# Substitutions in an antibody Fv against intraflagellar transport protein 25 homolog

The target is intraflagellar transport protein 25 homolog: MFDVALKSAGAQVVLATSSDANYPPENIIDGDQETFWASTGLFPQEFIVTFSSMMSLQRIEIACFNVKKISFQTSKETEPLNFEDVLEKELDATDNTLQQEEFPVNNKRATHLRVIIESGYDHFVSVHRLSINGNAIHG

The starting Fv, with its heavy chain (HC) and light chain (LC) each numbered sequentially: VH: QVQLVQSGAEVKKPGSSVKVSCKASGYTKDNYIISWVRQAPGQGLEWIGGIWVVFDTINYNAKFQGRVTITVDKSTTTAYMELSSLRSEDTAVYFCARTPPIFTANSKEVWGQGTTVTVSS VL: DIQMTQSPSSLSASVGDRVTITCKASQSIKGYLAWYQQKPGKAPKFLIYAASSLLSGVPDRFSGSGSGTDFTLTISSLQPEDFATYFCQQYYSMRRTFGQGTKLEIK

Predicted starting complex, target first:
Amino acid sequence: MFDVALKSAGAQVVLATSSDANYPPENIIDGDQETFWASTGLFPQEFIVTFSSMMSLQRIEIACFNVKKISFQTSKETEPLNFEDVLEKELDATDNTLQQEEFPVNNKRATHLRVIIESGYDHFVSVHRLSINGNAIHG
Amino acid sequence: QVQLVQSGAEVKKPGSSVKVSCKASGYTKDNYIISWVRQAPGQGLEWIGGIWVVFDTINYNAKFQGRVTITVDKSTTTAYMELSSLRSEDTAVYFCARTPPIFTANSKEVWGQGTTVTVSS
Amino acid sequence: DIQMTQSPSSLSASVGDRVTITCKASQSIKGYLAWYQQKPGKAPKFLIYAASSLLSGVPDRFSGSGSGTDFTLTISSLQPEDFATYFCQQYYSMRRTFGQGTKLEIK
């Protein structure tokens, strides 16, 4: 298994609903523990990660801040279209600390992951890292 | 490679204040945490407070609330901890430490060399 | 603040002994527990994060376990360089409090 969401593994953030020049959405998948994407608009906020190929996803891990309601969707298509729901969660408020969450998704096939932040505990959210344990699928 | 260099030892009288500096050198971003920890002679580690620099989020140990101030000058990458109304029991080595907000097996937690503060009449 | 309580406060052991140190949190910290080793006159050395994950370069004789409120650090076969004081620290919140320490002395 490897982190299929890493930029160095060929993944890309192909959409984000807002972008701060100092904290761009590519920081979500750069593998750097000190970078982050910061939202600059109203909820909902979302981003889409496209993998280098079809992947089997085992576990989604996210490090974020000020996030309340979050949902995950996947697509198996060549284009980031026709997403299906995977899970939805309300995260606990934190005492000014990073929210570190993991979600087993058990062998979910996908070419794209859509992450939707529907609400938060402050006027902005930040996503510091998305990591996905998985494998490449061929054939 | 980040290094933390703290200001030199201080001898203070009761009732006075001390301000310890902690300067980061090397590559620095702003998404990190600076913690202040002290250790009195023969005693354990005591967390004083910390700052999540990028968000300017400051937290203090309740025992020190009201007489400690933590600040960061981002332009010089220098953190400060000021402790007022000093007592003899504040005699300790004061450390700063820099950590990333996310830990991995290769996480680089960096500690300053420590600053000895002696409070005596 | 979240209180961290270590047990025992001190302990004497011989080279080759198996040693267990415990740490209890006043409320759940999930798995956000770190262990540090400190030798006299030195800054603390980071050993374990996430309750059980070893930092690179830390010998395999060190192990950690637990979640929620109850945590342990185990040294499976003591070496001369392991005689030190050990601290747990919670990082579930930014108010990163330490346990009072466990001094491990040579018998």
């Amino acid at each position: 298994m490897f982190d299929v969401a890493l930029k160095s593994a060929g993944a890309q953030v192909v959409l984000a609903t807002s972008s701060d020049a100092n904290y761009p959405p590519e920081n979500i998948i750069d593998g750097d523990q000190e970078t982050f994407w910061a939202s600059t608009g109203l909820f909902p906020q979302e981003f889409i990660v496209t993998f280098s190929s079809m992947m089997s996803l085992q576990r989604i891990e996210i490090a974020c801040f000020n996030v309340k309601k979050i949902s995950f969707q996947t697509s198996k298509e060549t284009e980031p279209l026709n997403f299906e729901d995977v899970l939805e969660k309300e995260l606990d408020a934190t005492d000014n600390t990073l929210q570190q969450e993991e979600f087993p998704v058990n062998n979910k096939r996908a070419t794209h992951l859509r992450v939707i932040i529907e609400s938060g505990y402050d006027h902005f959210v930040s996503v510091h890292r998305l990591s996905i344990n998985g494998n490449a699928i061929h054939g | 490679q980040v290094q933390l260099v703290q200001s030199g030892a201080e001898v203070k009288k009761p009732g006075s204040s001390v301000k310890v500096s902690c300067k980061a050198s090397g590559y620095t971003k702003d998404n990190y945490i600076i913690s202040w920890v002290r250790q009195a002679p023969g005693q354990g580690l005591e967390w004083i407070g910390g700052i999540w620099v990028v968000f300017d989020t400051i937290n203090y140990n309740a025992k020190f609330q009201g007489r400690v101030t933590i600040t960061v000058d981002k332009s010089t990458t220098t953190a400060y901890m000021e402790l007022s109304s000093l007592r003899s029991e504040d005699t300790a080595v004061y450390f700063c430490a820099r950590t990333p907000p996310i830990f991995t097996a290769n996480s680089k937690e960096v500690w300053g060399q420590g600053t000895t503060v002696t409070v005596s009449s | 603040d979240i209180q961290m309580t270590q047990s025992p406060s001190s302990l004497s052991a011989s080279v080759g002994d198996r040693v267990t140190i415990t740490c209890k949190a006043s409320q759940s910290i999930k798995g956000y527990l770190a262990w540090y080793q400190q030798k006299p006159g030195k800054a603390p050395k980071f050993l374990i994060y996430a309750a059980s994950s070893l930092l690179s370069g830390v010998p395999d004789r060190f192990s950690g376990s637990g979640s929620g409120t109850d945590f342990t650090l185990t040294i499976s076969s003591l070496q001369p360089e392991d005689f030190a004081t050990y601290f747990c620290q919670q990082y579930y919140s930014m108010r990163r409090t330490f346990g009072q320490g466990t001094k491990l002395e040579i018998k």

All structures and outcomes below come from computation and not from experiment.

## Design 1: HC P101→G

HC P101, in CDR-H3, lies at the edge of contact with target Q33, L98 and Q100. Once glycine takes its place, the binder is predicted to bind far more loosely, and the starting Fv remains the current lead.

No reliable model of the complex emerges. Proline restricts the backbone whereas glycine frees it, so this residue probably matters more for the shape of the loop than for its own contacts.

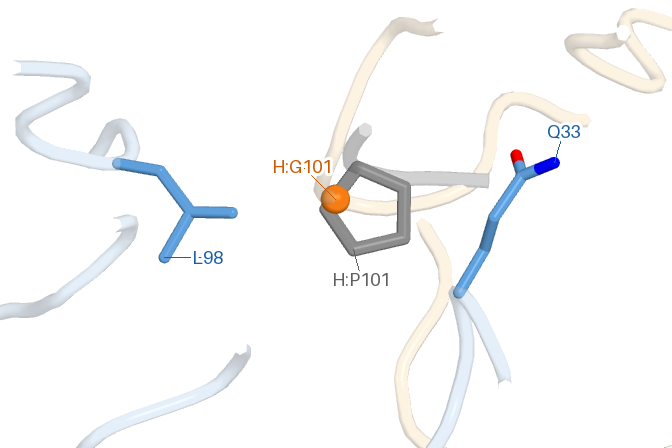
HC P101→G beside target Q33 and L98, with the old side chain in gray, the new residue in orange and the target's residues in blue. In every panel, a dashed line is a polar contact in that particular model; the discussion ignores those that don't recur across predictions.

## Design 2: HC T57→I

HC T57, in CDR-H2, rests against target N96. The computed effect of isoleucine here is favorable, and this design becomes the current lead.

Isoleucine keeps the contact with target N96 and also reaches F65. Like threonine it branches at the β-carbon, but an ethyl group replaces the hydroxyl. The longer, nonpolar arm likely suits the aromatic ring.

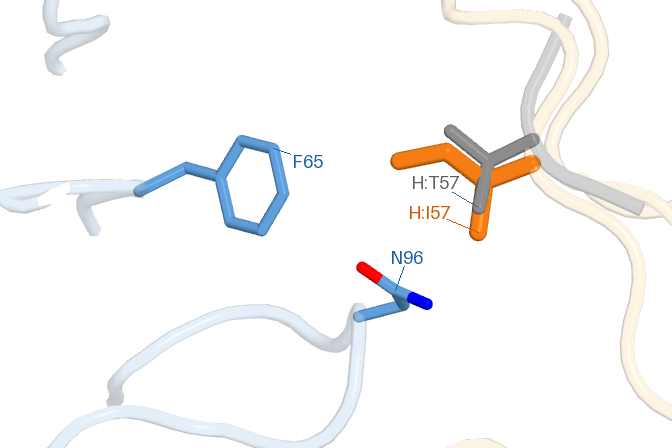
HC T57→I with target F65 and N96.

## Design 3: HC D30→N

HC D30, in CDR-H1, only grazes target Y23 in the current lead. With asparagine there, the binder is expected to be on par with the lead, and aspartate is kept.

The amide makes the same marginal contact. The two side chains are nearly identical in shape, which suggests that the negative charge contributes little.

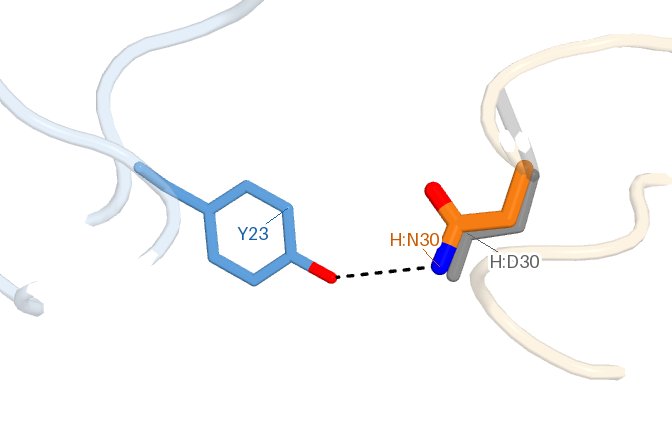
HC D30→N near target Y23.

## Design 4: HC F55→L

HC F55, in CDR-H2, sits among target F36, F65, F124 and H128. When leucine is substituted, modelled binding becomes much weaker, so phenylalanine stays.

The variant cannot be placed on the target with confidence. Leucine is hydrophobic but smaller and not flat, and it probably cannot fill a site lined with aromatic rings as phenylalanine does.

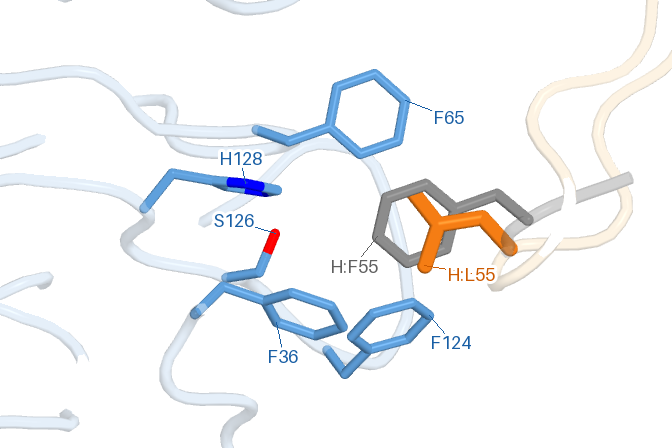
HC F55→L among target F36, F65, F124, S126 and H128.

## Design 5: HC I57→Q

HC I57 lies against target F65 and N96. The predicted effect of glutamine is strongly unfavorable, and the current lead keeps isoleucine.

The modelled complex is too uncertain to show new contacts. A flexible side chain ending in a polar amide is presumably a poor replacement for compact hydrocarbon next to target F65.

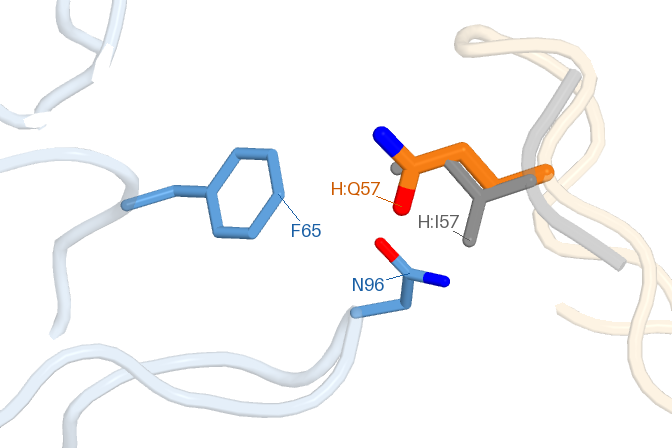
HC I57→Q with target F65 and N96.

## Design 6: HC K29→F

HC K29, in CDR-H1, forms a salt bridge with target D32. Phenylalanine at this position is expected to give a far poorer binder than the current lead, and it is not carried forward.

No dependable binding geometry is found. A neutral ring cannot pair with a carboxylate, so loss of the salt bridge is a likely cause, although the added bulk may also contribute.

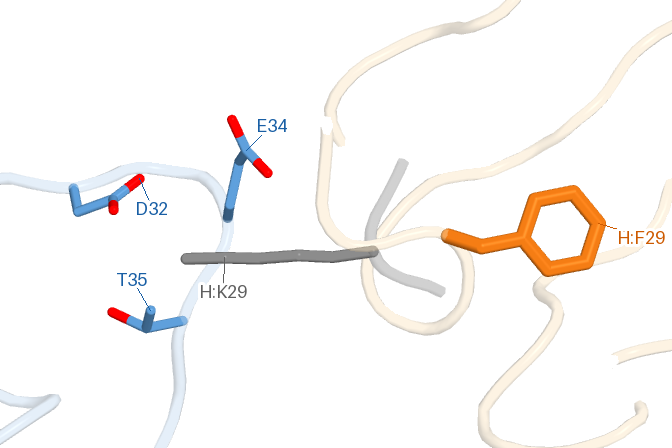
HC K29→F beside target D32, E34 and T35.

## Design 7: HC R98→K

HC R98, in CDR-H3, makes a salt bridge with target E34. Once lysine is introduced, the binder is predicted to bind about as before, and the current lead is unchanged.

Lysine preserves the salt bridge, though nearby HC P100 loses its contact with target E34. A positive charge within reach of the glutamate appears to matter more than which group carries it.

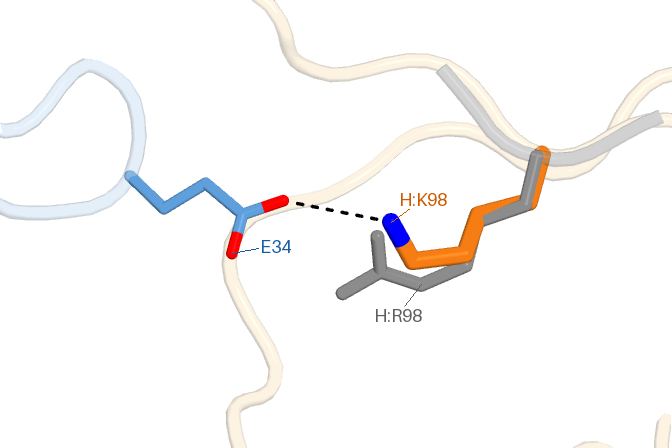
HC R98→K with target E34.

## Design 8: LC M94→L

LC M94, in CDR-L3, brushes the target loop at D95, N96 and T97. Leucine has no appreciable computed effect on binding, so methionine remains in the current lead.

Leucine settles against target N96, but the closer contact brings no evident benefit. Exchanging one hydrophobic side chain for another of similar volume may leave the overall fit of the loop much the same.

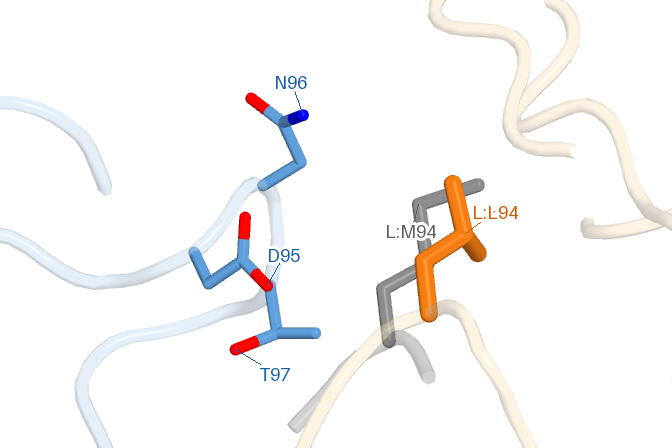
LC M94→L beside target D95, N96 and T97.

## Design 9: HC V54→F

HC V54, in CDR-H2, contacts the ring of target F36. The phenylalanine variant is predicted to be a much poorer binder than the current lead, and valine is retained.

The variant has no trustworthy bound structure, so the reason must be inferred. Valine probably fills the available space already. An aromatic neighbor on the target does not guarantee room for another ring.

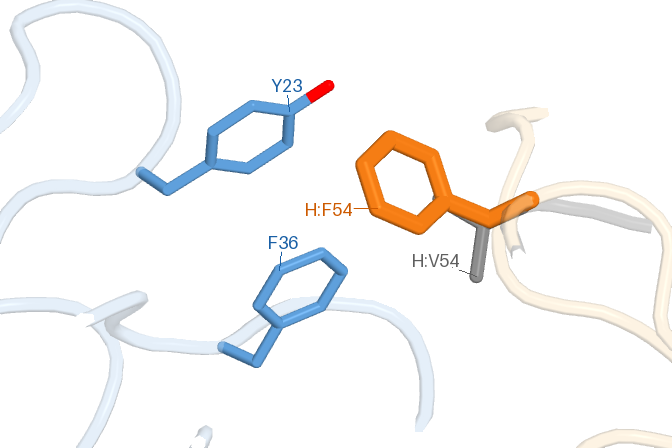
HC V54→F near target Y23 and F36.

## Design 10: HC P101→E

In the current lead, HC P101 makes only glancing contact with target Q33, E34 and L98. With glutamate in its place, the binder is expected to hold the target far more loosely. Proline stays.

Glutamate lies against target L98, and HC P100 loses contact with target E34. A carboxylate is likely unwelcome near a leucine and another acid. Since glycine also fares badly, however, the simplest shared explanation is the loss of proline's backbone constraint.

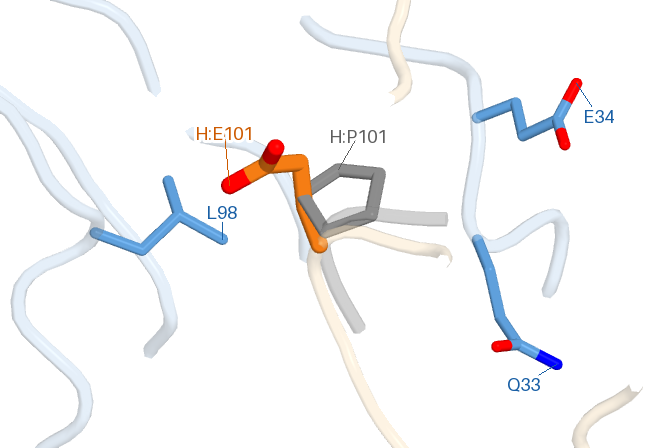
HC P101→E with target Q33, E34 and L98.

## Design 11: HC I57→V

HC I57 spans target F65 and N96, and valine shortens it by one carbon. The predicted effect is unfavorable, so the current lead stands.

Valine still meets target N96 but no longer reaches F65, and the contact between HC P100 and target E34 also disappears. Taken with threonine and glutamine, this suggests that the position needs both nonpolar character and sufficient length.

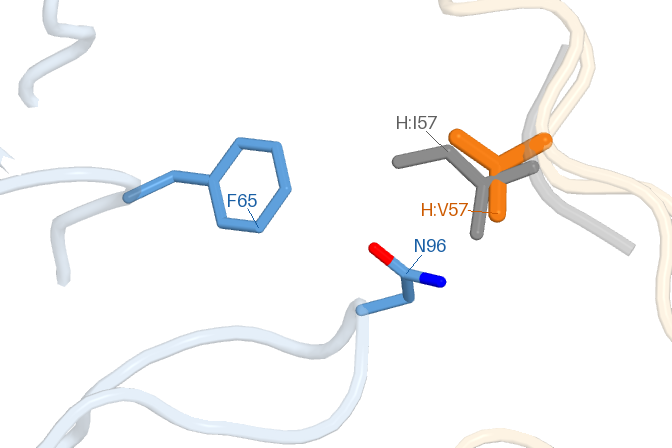
HC I57→V with target F65 and N96.

## Design 12: HC I102→L

HC I102, in CDR-H3, is in contact with target A63, L98 and H128. Its isomer leucine is expected to make a better binder, and the design, now carrying HC T57→I/HC I102→L, becomes the current lead.

Leucine keeps target A63 and L98, gives up H128, and adds Q33, Q100 and R129. Elsewhere, LC Y92 gains a backbone hydrogen bond to target T97, and LC S93 comes to rest on target D95. Moving the branch point one carbon outward may seat CDR-H3 better and let CDR-L3 approach more closely.

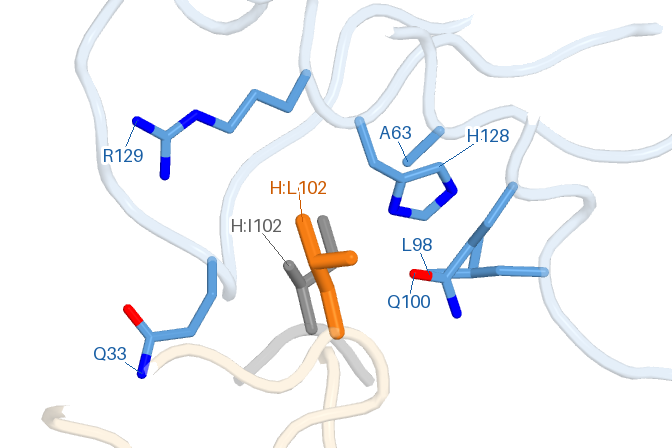
HC I102→L among target Q33, A63, L98, Q100, H128 and R129.

## Design 13: LC S93→N

LC S93, in CDR-L3, now sits against target D95. Once asparagine replaces it, the binder is predicted to bind more loosely, and serine is kept.

Asparagine loses target D95 and only skims T97, while the backbone hydrogen bond from LC Y92 to target T97 is lost. The larger side chain probably does not fit where the two loops come together.

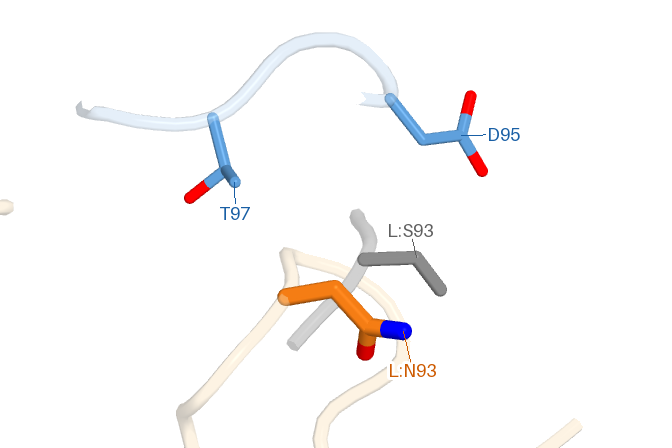
LC S93→N beside target D95 and T97.

## Design 14: HC S107→E

HC S107, in CDR-H3, is just within reach of target Q33. The computed effect of glutamate is essentially neutral, and the substitution is not carried forward.

Glutamate forms a hydrogen bond to target Q33, and LC S93 gains one to target D95. These added bonds do not explain the unchanged outcome. Their benefit may be offset by the cost of ordering a long side chain and stripping water from it.

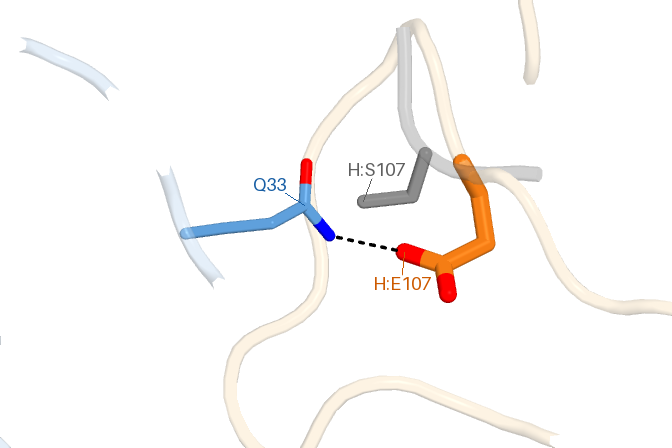
HC S107→E with target Q33.

## Design 15: LC M94→A

In the current lead, LC M94 shares a backbone-to-backbone hydrogen bond with target D95 and touches N96. With alanine here, the Fv is predicted to be a far better binder. This design becomes the current lead and retains both HC substitutions.

Alanine keeps both contacts, and hydrogen bonds appear from HC N59 to target N96 and from LC S93 to target D95. Removing bulk plausibly lets these neighbors close in on the target loop. That would also fit the neutral result for the bulkier leucine, although leucine was tested in an earlier lead.

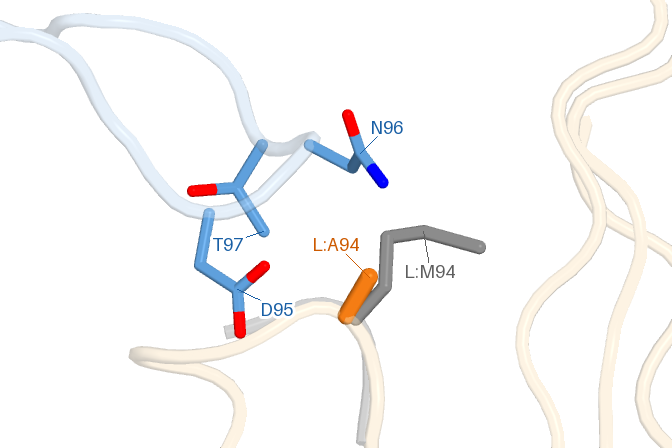
LC M94→A beside target D95, N96 and T97.

## Design 16: HC S107→D

In the new lead, HC S107 forms a hydrogen bond to target Q33. When aspartate is substituted, modelled binding stays about the same, and serine remains.

Aspartate makes no consistent contact with the target. HC K108 picks up a contact with target Q33, while HC F55 loses its contact with target H128. Neither gaining nor losing a hydrogen bond at HC position 107 shifts the outcome, so that bond seems to count for little.

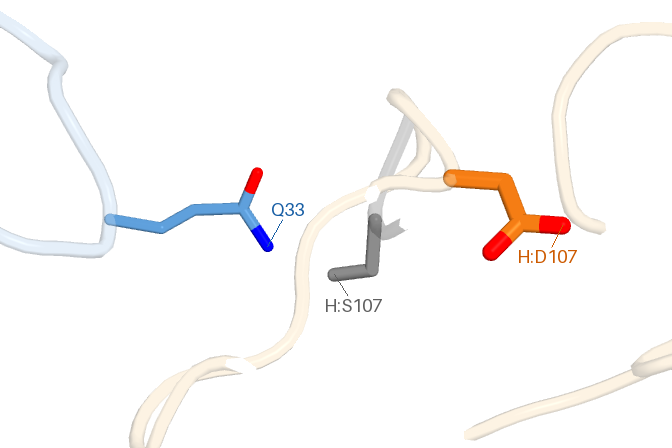
HC S107→D with target Q33.

## Design 17: HC N31→H

HC N31, in CDR-H1, lies against target E34 and F36 and forms hydrogen bonds to the E34 backbone and to H128. Histidine is expected to give a poorer binder than the current lead, which keeps asparagine.

Histidine preserves the packing and the bond to the target backbone, but it touches target H128 without a hydrogen bond. HC D30 also loses its hydrogen bond to target Y23. The compact amide probably satisfies two partners in a geometry that the larger ring cannot match.

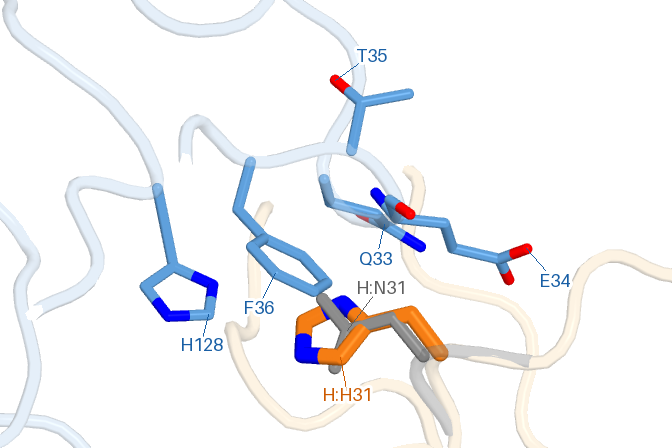
HC N31→H among target Q33, E34, T35, F36 and H128.

## The final design

The best of the series is design 15, HC T57→I/HC I102→L/LC M94→A. It is predicted to bind far better than the starting Fv, and its interface is modelled with confidence.

Its sequence is: VH: QVQLVQSGAEVKKPGSSVKVSCKASGYTKDNYIISWVRQAPGQGLEWIGGIWVVFDIINYNAKFQGRVTITVDKSTTTAYMELSSLRSEDTAVYFCARTPPLFTANSKEVWGQGTTVTVSS VL: DIQMTQSPSSLSASVGDRVTITCKASQSIKGYLAWYQQKPGKAPKFLIYAASSLLSGVPDRFSGSGSGTDFTLTISSLQPEDFATYFCQQYYSARRTFGQGTKLEIK

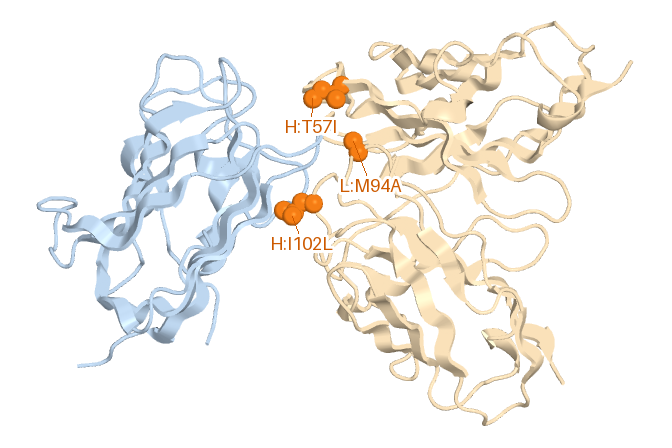
The final complex, with the target in pale blue, the binder in pale orange and the side chains that differ from the start as orange spheres.

## What the target wants from a binder

The predictions favor closely fitted hydrophobic side chains in CDR-H2 and CDR-H3. These are an aromatic ring at HC 55 among target F36, F65, F124 and H128, a small valine at HC 54, an isoleucine at HC 57 to reach target F65, and a leucine at HC 102 against target A63 and L98. HC W52 also makes broad contact but was not varied. Proline is preferred at HC 101, probably to shape the loop.

Among polar residues, the models favor positive charges at HC 29 and HC 98, opposite target D32 and E34, and asparagine at HC 31. Facing the target loop from D95 to T97, they favor small residues: serine at LC 93 and alanine at LC 94. HC 30 and HC 107 tolerate the polar replacements tested.

The changes predicted to weaken binding, and so to avoid, are introducing a ring at HC 29, 31 or 54, removing the ring at HC 55, placing a shorter or polar side chain at HC 57, replacing HC P101, and enlarging LC S93.